The target is the HSP20 family molecular chaperone IbpA from Anaerolineae.

Target sequence: MDEFEKREQSRGTIKVTAQIVNLKLRYTPHAWHPATDLFETADEYLIKVEIAGLNEEDITVCIEGNSVLVSGERPLVNPDGAFHRLEIPYGEFNTMVDVPNDIDHKNIQAIYKNGFLEIRLPKILPVNIKVK

Starting nanobody sequence: QVQLVESGGGLVQPGGSLRLSCAASGFTISNRLMGWYRQAPGKQRELVARFFNGGALGYADSVKGRFTISGDNAKNTVYLQMNSLKPEDTAVYYCNAPPMYRLGGPNEPGYWGQGTQVTVSS

This is the structural model for those sequences.
């Protein structure tokens, strides 16, 4: 620590560049992953995502086959002051959930309320395939 | 007008490499789930790789360690670097932007490209 930092001061260009690159990699490639539940009833799957502090317009849901991607960004507002503890994740987030069975893409519903996103995914298989 | 245009396919020997490109127009790839799919003759279309916001989200087990998905927001283009190609990688490769649903806002439909042929033969 001490010797390395002293050399950085004497040969700053190379050492500073390496630190800047490492910092960019840590901030740029990281998306945080909100806590996510997958719950199943006879007629539907329910995905519940814990993502407080957003507007509905900040949340995107992409659905591909049986995969559901929830994504967005929770901006960090930099207050005038100093953090003594900084544990809340900010920036870009995503979570992806694979449901076990085919879902009815036409009847998917999503509600964001009280810091939770709930996505209801009606099943196809239990009703249509067994009757046929 | 939304378009996804794939390019970079062709004939290559086993063990060779190809880089596929998917140029998007009519929307931006930023904050949009993008993917590469492939369909071999007589088989169902299968997912190869997913890309979101500067990073890969996942790969099919059959291509892990050999294929790399990446993107260039300035060119509005997604890439698939395919290394160590095998005859079983022979397929038409499709670029896809799955449907996007926004709470309280307009939804966007899914889009498919026309595909590019990749043939790996000895």
């Amino acid at each position: 620590m001490d010797e390395f930092e002293k050399r950085e001061q004497s040969r700053g260009t190379i050492k500073v560049t390496a630190q800047i690159v490492n910092l960019k990699l840590r901030y740029t490639p990281h998306a945080w992953h909100p806590a996510t539940d997958l719950f199943e009833t006879a007629d539907e799957y329910l995905i519940k995502v814990e993502i407080a502090g957003l507007n509905e317009e900040d949340i995107t849901v992409c659905i591909e086959g049986n995969s559901v991607l929830v994504s967005g960004e929770r901006p960090l507002v930099n207050p005038d002051g100093a953090f003594h503890r900084l544990e809340i994740p900010y920036g870009e987030f995503n979570t992806m959930v694979d449901v076990p069975n085919d879902i009815d893409h036409k009847n998917i519903q999503a509600i964001y309320k009280n810091g939770f996103l709930e996505i209801r995914l009606p099943k196809i298989l239990p009703v249509n395939i067994k009757v046929k | 007008q939304v378009q996804l245009v794939e390019s970079g396919g062709g004939l290559v020997q086993p063990g060779g490499s190809l880089r596929l490109s998917c140029a998007a127009s009519g929307f931006t790839i930023s904050n949009r789930l993008m993917g590469w799919y492939r369909q071999a003759p007589g088989k169902q279309r299968e997912l190869v790789a997913r890309f979101f916001n500067g990073g890969a989200l996942g790969y099919a087990d059959s291509v892990k360690g050999r294929f790399t998905i990446s993107g260039d927001n300035a060119k509005n283009t997604v890439y698939l670097q395919m290394n160590s190609l095998k005859p079983e990688d022979t397929a038409v490769y499709y670029c896809n932007a799955p449907p996007m649903y926004r709470l309280g806002g307009p939804n966007e439909p899914g889009y498919w490209g026309q595909g590019t042929q990749v043939t790996v033969s000895s």

All structures and binding effects here are computed rather than measured.

Are the binder replacements p.Pro98Ser, p.Pro99Phe and p.Asn107Ser harmful or helpful to the complex? Very helpful, by prediction, and this variant becomes the current lead. The starting nanobody cannot be placed reliably, but now Phe99 in CDR3 rests against target Ile63, and their backbones form a hydrogen bond. Ser98 grazes the target, and Ser107 makes no lasting contact. Proline restricts the backbone and lacks an amide hydrogen, so removing both prolines may free the loop to pair with the target's strand.

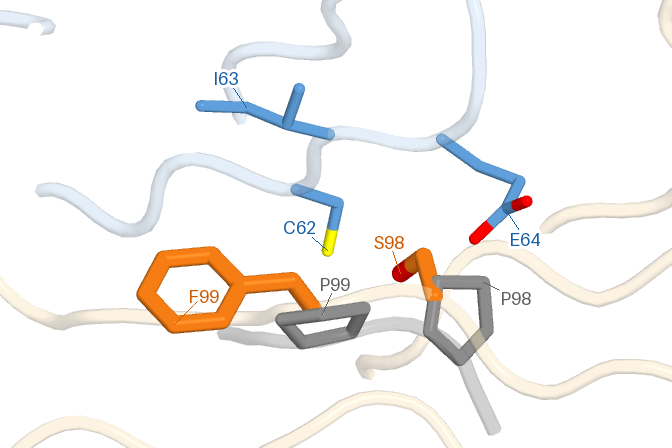
Binder p.Pro99Phe and p.Pro98Ser, with old side chains gray and new ones orange, beside target Cys62, Ile63 and Glu64 in blue. In every panel, a dashed line is a polar contact in that particular model; the text counts only contacts that most of the models share.

Is binding enhanced by p.Ser98Gln, p.Tyr101Phe and p.Leu103Ile in CDR3? No, predicted binding is greatly diminished, and no dependable complex emerges. In the current lead, Tyr101 pairs its backbone with target Val61, while Leu103 nestles among target Glu56, Ile59, Ala110 and Leu117. Removing a hydroxyl and moving a branch look conservative, but their effects cannot be separated from that of enlarging Ser98.

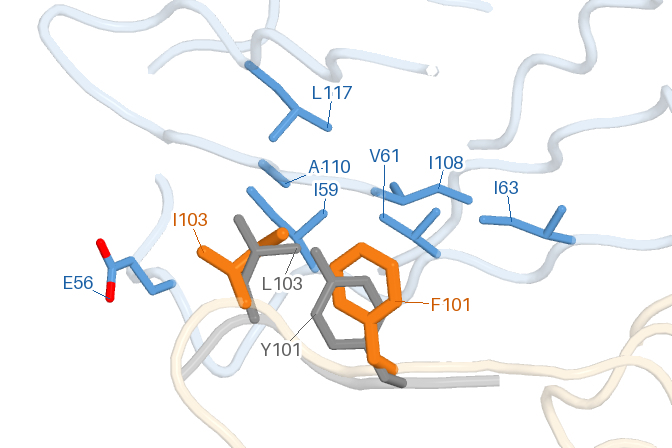
Binder p.Leu103Ile and p.Tyr101Phe near target Ile59, Val61, Ala110 and Leu117.

Do p.Asn53Lys, p.Asn96Arg and p.Pro109Asp compromise binding relative to the current lead? No, they are a predicted improvement, and all are carried forward. Lys53 in CDR2 and Arg96 in CDR3 turn hydrogen bonds into salt bridges with target Glu92 and Glu64, respectively, so charge pairing plausibly helps. Binder Tyr37 also gains a hydrogen bond to Glu64, while position 109 stays disengaged.

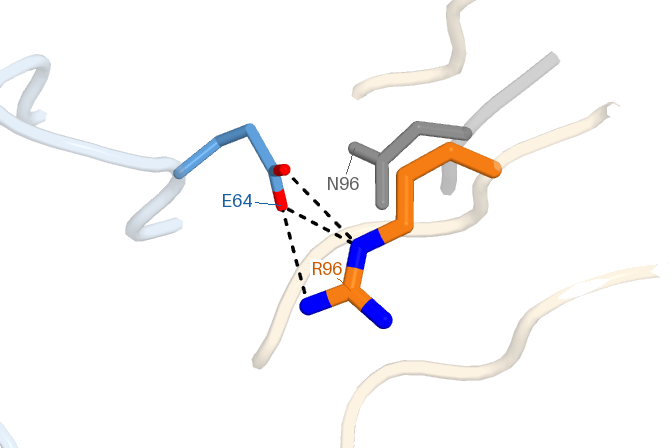
Binder p.Asn96Arg beside target Glu64.

Do p.Arg96Asn, p.Ser98Gly and p.Met100Phe harm or help the complex? They harm it badly in the prediction. Met100 lies against target Thr60 and Cys62, whereas the rigid phenylalanine ring keeps only Thr60. Target Glu64 trades its salt bridge for a hydrogen bond and loses its bond to binder Tyr37. Glycine may also loosen CDR3, leaving several possible causes.

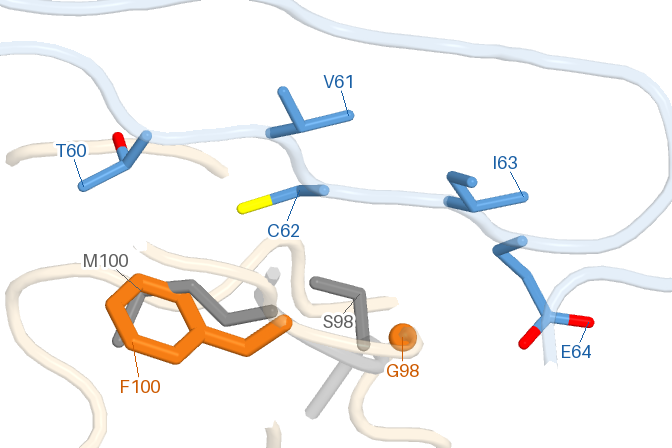
Binder p.Met100Phe and p.Ser98Gly along target Thr60 through Glu64.

Does the variant with p.Phe52Ile, p.Gly58Asn, p.Arg96Asn and p.Pro106Gly enhance binding? Yes, modelled binding is enhanced, and it becomes the current lead. In CDR2, Ile52 keeps target Leu69 but gives up Ser71, and binder Leu57 joins it on Leu69, perhaps because the smaller side chain leaves room. Binder positions 58 and 106 make no persistent contact. Asn96 again hydrogen-bonds to target Glu64, so that salt bridge is dispensable in this combination.

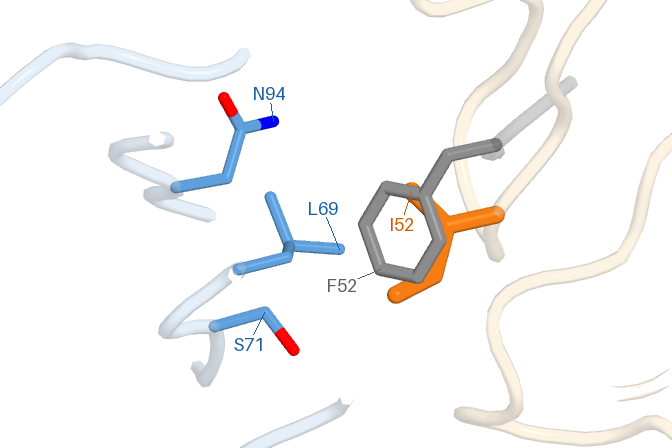
Binder p.Phe52Ile near target Leu69, Ser71 and Asn94.

Is binding compromised by p.Lys53Ala, p.Ala56Leu and p.Ser98Thr? Yes, severely in the calculation, which no longer settles on a complex. Alanine removes the long side chain that the current lead lays against target Glu92, and leucine adds bulk at a CDR2 position that had no stable contact. Threonine's extra methyl could crowd the target strand beside binder position 98.

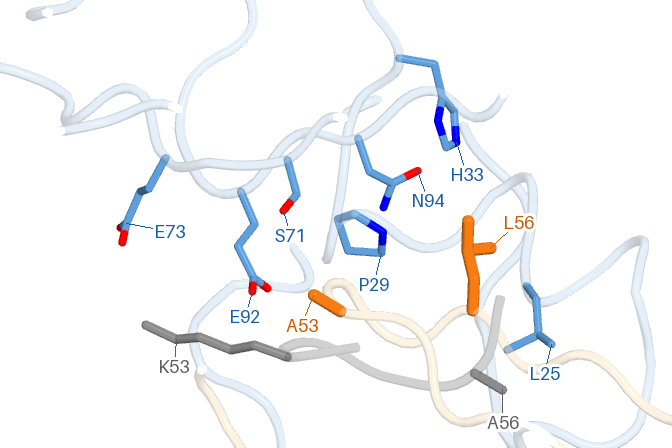
Binder p.Lys53Ala and p.Ala56Leu with target Pro29, Ser71, Glu92 and Asn94.

Are p.Lys53Asn, p.Phe99Pro and p.Met100Gln harmful or helpful? Very harmful to predicted binding. Asn53 still meets target Glu92, and Gln100 still covers target Thr60 and Cys62. Pro99, however, loses the backbone bond to target Ile63 and the ring's packing against Ile63 and His105. Disrupted strand pairing is a likely explanation, although binder Arg50 and Tyr101 also lose packing.

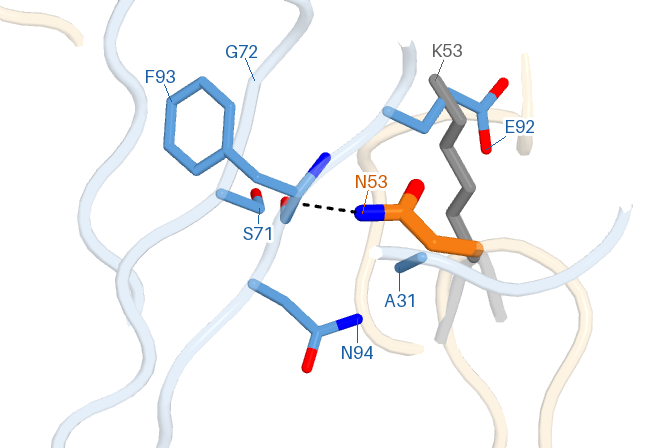
Binder p.Lys53Asn near target Glu92, Phe93 and Asn94, with the old binder laid onto the new pose.

Is binding enhanced by p.Ile52Leu, p.Asn96Lys and p.Tyr101His? No, it is expected to fall sharply, and the binder's placement becomes uncertain. The current lead uses Ile52 against target Leu69, Asn96 against Glu64, and Tyr101 against Val61 and Ile108. Smaller, more polar histidine may suit that last hydrophobic pair poorly, but there is no trustworthy structure to check.

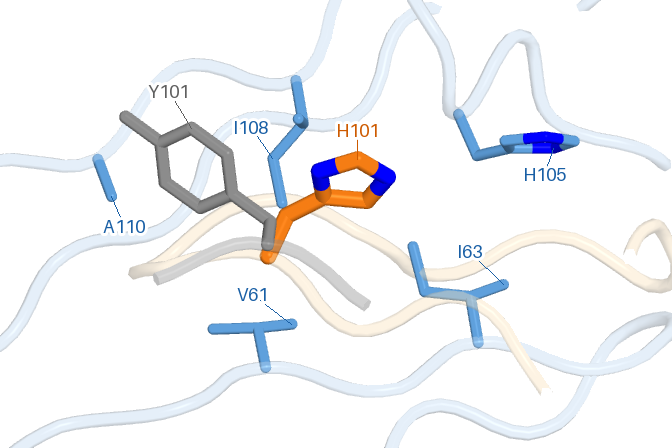
Binder p.Tyr101His near target Val61 and Ile108, with the variant laid onto the current lead's pose.

Do p.Gly54Ser, p.Asn96Gln and p.Tyr101Arg compromise binding? Yes, the computed loss is large. Yet Ser54 in CDR2 gains a hydrogen bond to target Asn94, and Gln96 keeps the bond to target Glu64. Arg101 retains backbone pairing with target Val61 and adds a bond to the backbone of Ile108, but its packing against Val61 disappears. New hydrogen bonds may not repay the cost of putting a charge on a hydrophobic patch.

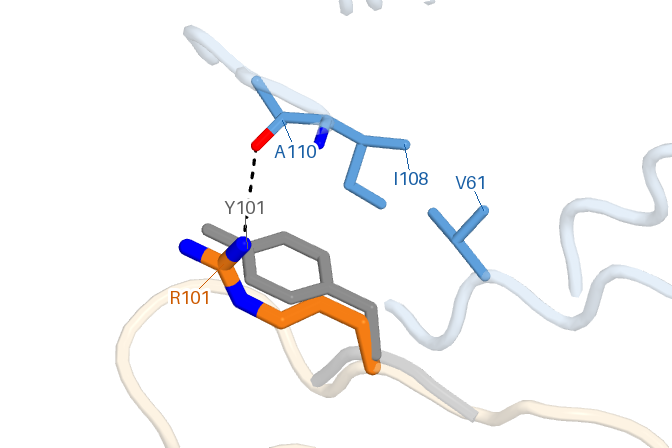
Binder p.Tyr101Arg beside target Val61, Ile108 and Ala110.

Do p.Leu33Val, p.Ser98Arg, p.Phe99Tyr and p.Arg102Lys harm or help the complex? They are predicted to do great harm, leaving no convincing arrangement. Valine shortens the CDR1 side chain that reaches target Cys62 and Leu69, while tyrosine adds a hydroxyl to the ring lying on target Ile63 and His105. Binder Ser98 and Arg102 only brush the target, but a light contact does not guarantee room for arginine at 98.

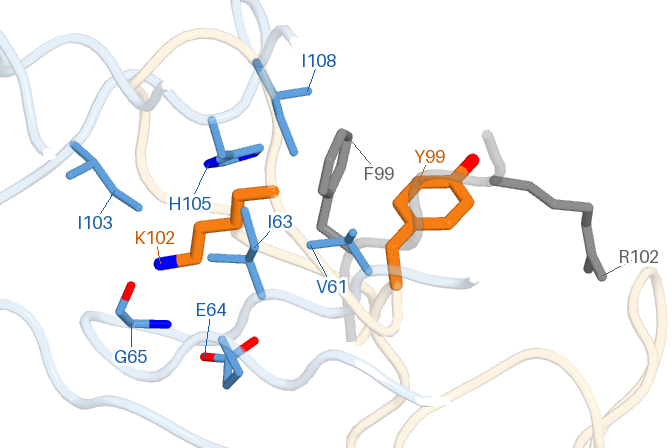
Binder p.Phe99Tyr and p.Arg102Lys with target Val61, Ile63 and His105, the variant superimposed on the current lead's pose.

Is binding enhanced by p.Gly55Arg, p.Ser98Ala, p.Phe99Leu and p.Gly104Asp? No, modelled binding is diminished. Where glycine had no regular partner, Arg55 in CDR2 reaches target Pro29 and His30 and forms a salt bridge with Glu92. Ala98 changes little, but Leu99 keeps only the backbone bond to target Ile63, and Asp104 brings a like charge near target Glu57. Binder Leu103 also loses its backbone bond. These costs appear to outweigh the salt bridge.

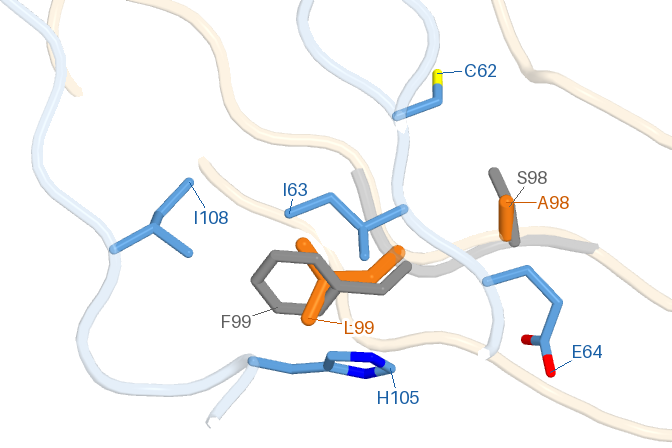
Binder p.Phe99Leu and p.Ser98Ala near target Ile63, Glu64 and His105.

Do p.Arg50Leu, p.Gly104Ser and p.Asp109Asn compromise binding relative to the current lead? Yes, by a wide predicted margin. Leu50 in CDR2 preserves the contact with target Met96 but cannot make arginine's hydrogen bond to target Ser67. Binder positions 104 and 109 lose their faint contacts, and Leu103 again loses its backbone bond to target Ile59. Both replacements of Gly104 coincide with that loss, suggesting that glycine helps the loop fit.

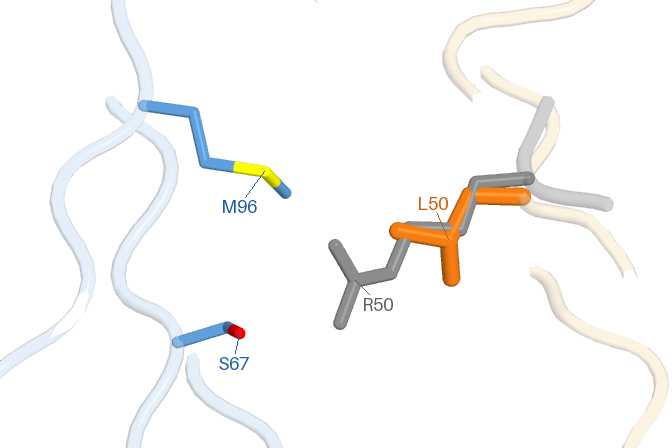
Binder p.Arg50Leu beside target Ser67 and Met96.

Are p.Asn31Gly, p.Asn96Tyr, p.Ser98Gly and p.Leu103Phe harmful or helpful? Strongly harmful, as computed. Both glycines skim the target much as their predecessors do, while Tyr96 touches target Glu64 without asparagine's hydrogen bond. Phe103 reaches target Ile111 and Tyr112 but loses both packing and backbone pairing with Ile59. The larger ring may hold CDR3 away from that anchor.

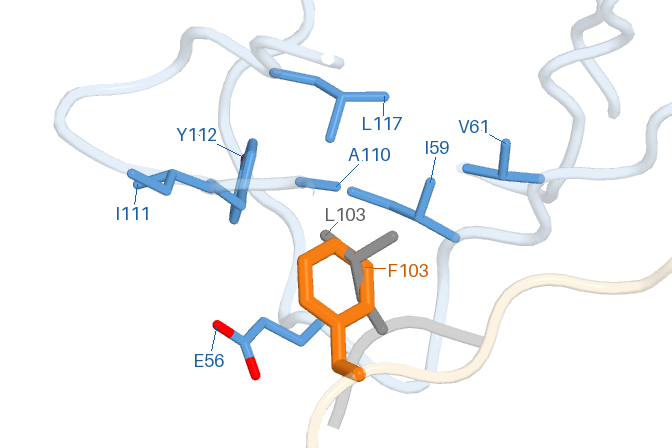
Binder p.Leu103Phe among target Ile59, Ala110, Tyr112 and Leu117.

Does the variant with p.Asn96His, p.Met100Gln and p.Leu103His enhance binding? No, predicted binding drops steeply. His96 lacks the hydrogen bond to target Glu64, and Gln100 keeps methionine's partners. His103 hydrogen-bonds to target Glu56 and the backbone of Ala110, but leaves Ile59 and Leu117. Polar bonds seem a poor substitute for leucine's hydrophobic fit.

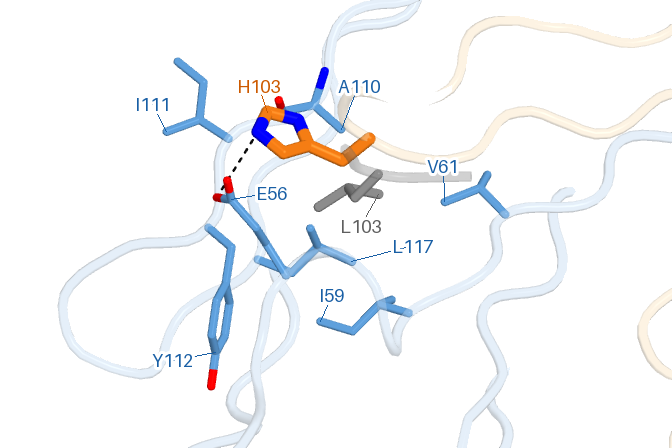
Binder p.Leu103His among target Glu56, Ile59, Ala110 and Leu117.

Is binding compromised by p.Leu33Ile, p.Phe99Ile and p.Tyr101Ser? Yes, heavily, according to the prediction. Ile33 keeps leucine's contacts with target Cys62 and Leu69. Ile99 and Ser101 retain their backbone bonds to target Ile63 and Val61 but no longer pack against those residues, and Ser101 also misses target Ile108. Some CDR2 packing and binder Asn96's hydrogen bond disappear too. Backbone pairing apparently needs support from the side chains.

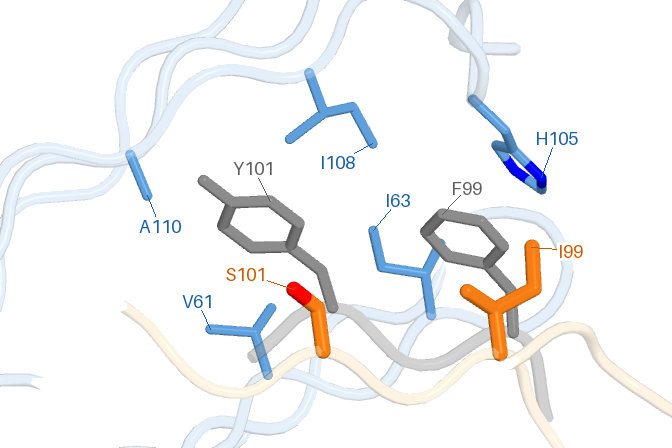
Binder p.Phe99Ile and p.Tyr101Ser near target Val61, Ile63, His105 and Ile108.

The best design overall is the fifth variant, with a confidently modelled interface and far better predicted binding than the start. It carries p.Phe52Ile, p.Asn53Lys, p.Gly58Asn, p.Pro98Ser, p.Pro99Phe, p.Pro106Gly, p.Asn107Ser and p.Pro109Asp.

Final sequence: QVQLVESGGGLVQPGGSLRLSCAASGFTISNRLMGWYRQAPGKQRELVARFIKGGALNYADSVKGRFTISGDNAKNTVYLQMNSLKPEDTAVYYCNASFMYRLGGGSEDGYWGQGTQVTVSS

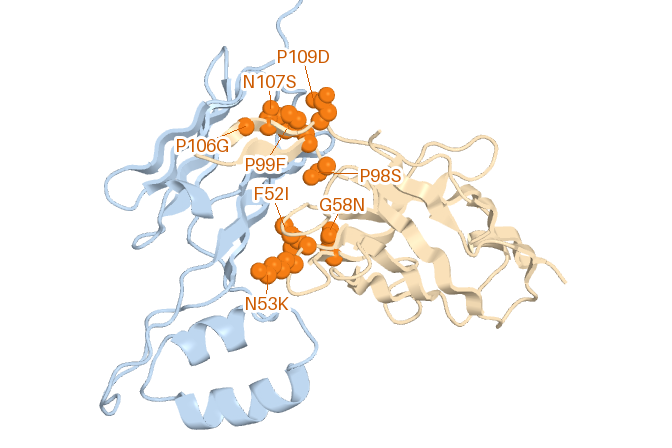
The final complex, with the target pale blue, the binder pale orange and side chains that differ from the start as orange spheres.

What, then, does this target want from a binder? Because replacements always come in groups, each preference is an inference. The predictions favor a CDR3 whose Phe99, Tyr101 and Leu103 pair their backbones with target Ile63, Val61 and Ile59 while covering the hydrophobic surface around them. That suggests aromatic rings at binder positions 99 and 101, leucine at 103, and flexible methionine at 100 over target Thr60 and Cys62. Small serine at 98 and glycine at 104 appear to accommodate this arrangement.

Around that core, the predictions favor aliphatic binder residues at 33, 52 and 57 against target Leu69. They also favor Arg50 bonding to target Ser67, Lys53 beside target Glu92, and asparagine or arginine at binder position 96 facing target Glu64. They argue against proline at binder position 99, extra bulk at 98, negative charge at 104, and giving up the packing at 99, 101 or 103, even in exchange for new hydrogen bonds or a salt bridge.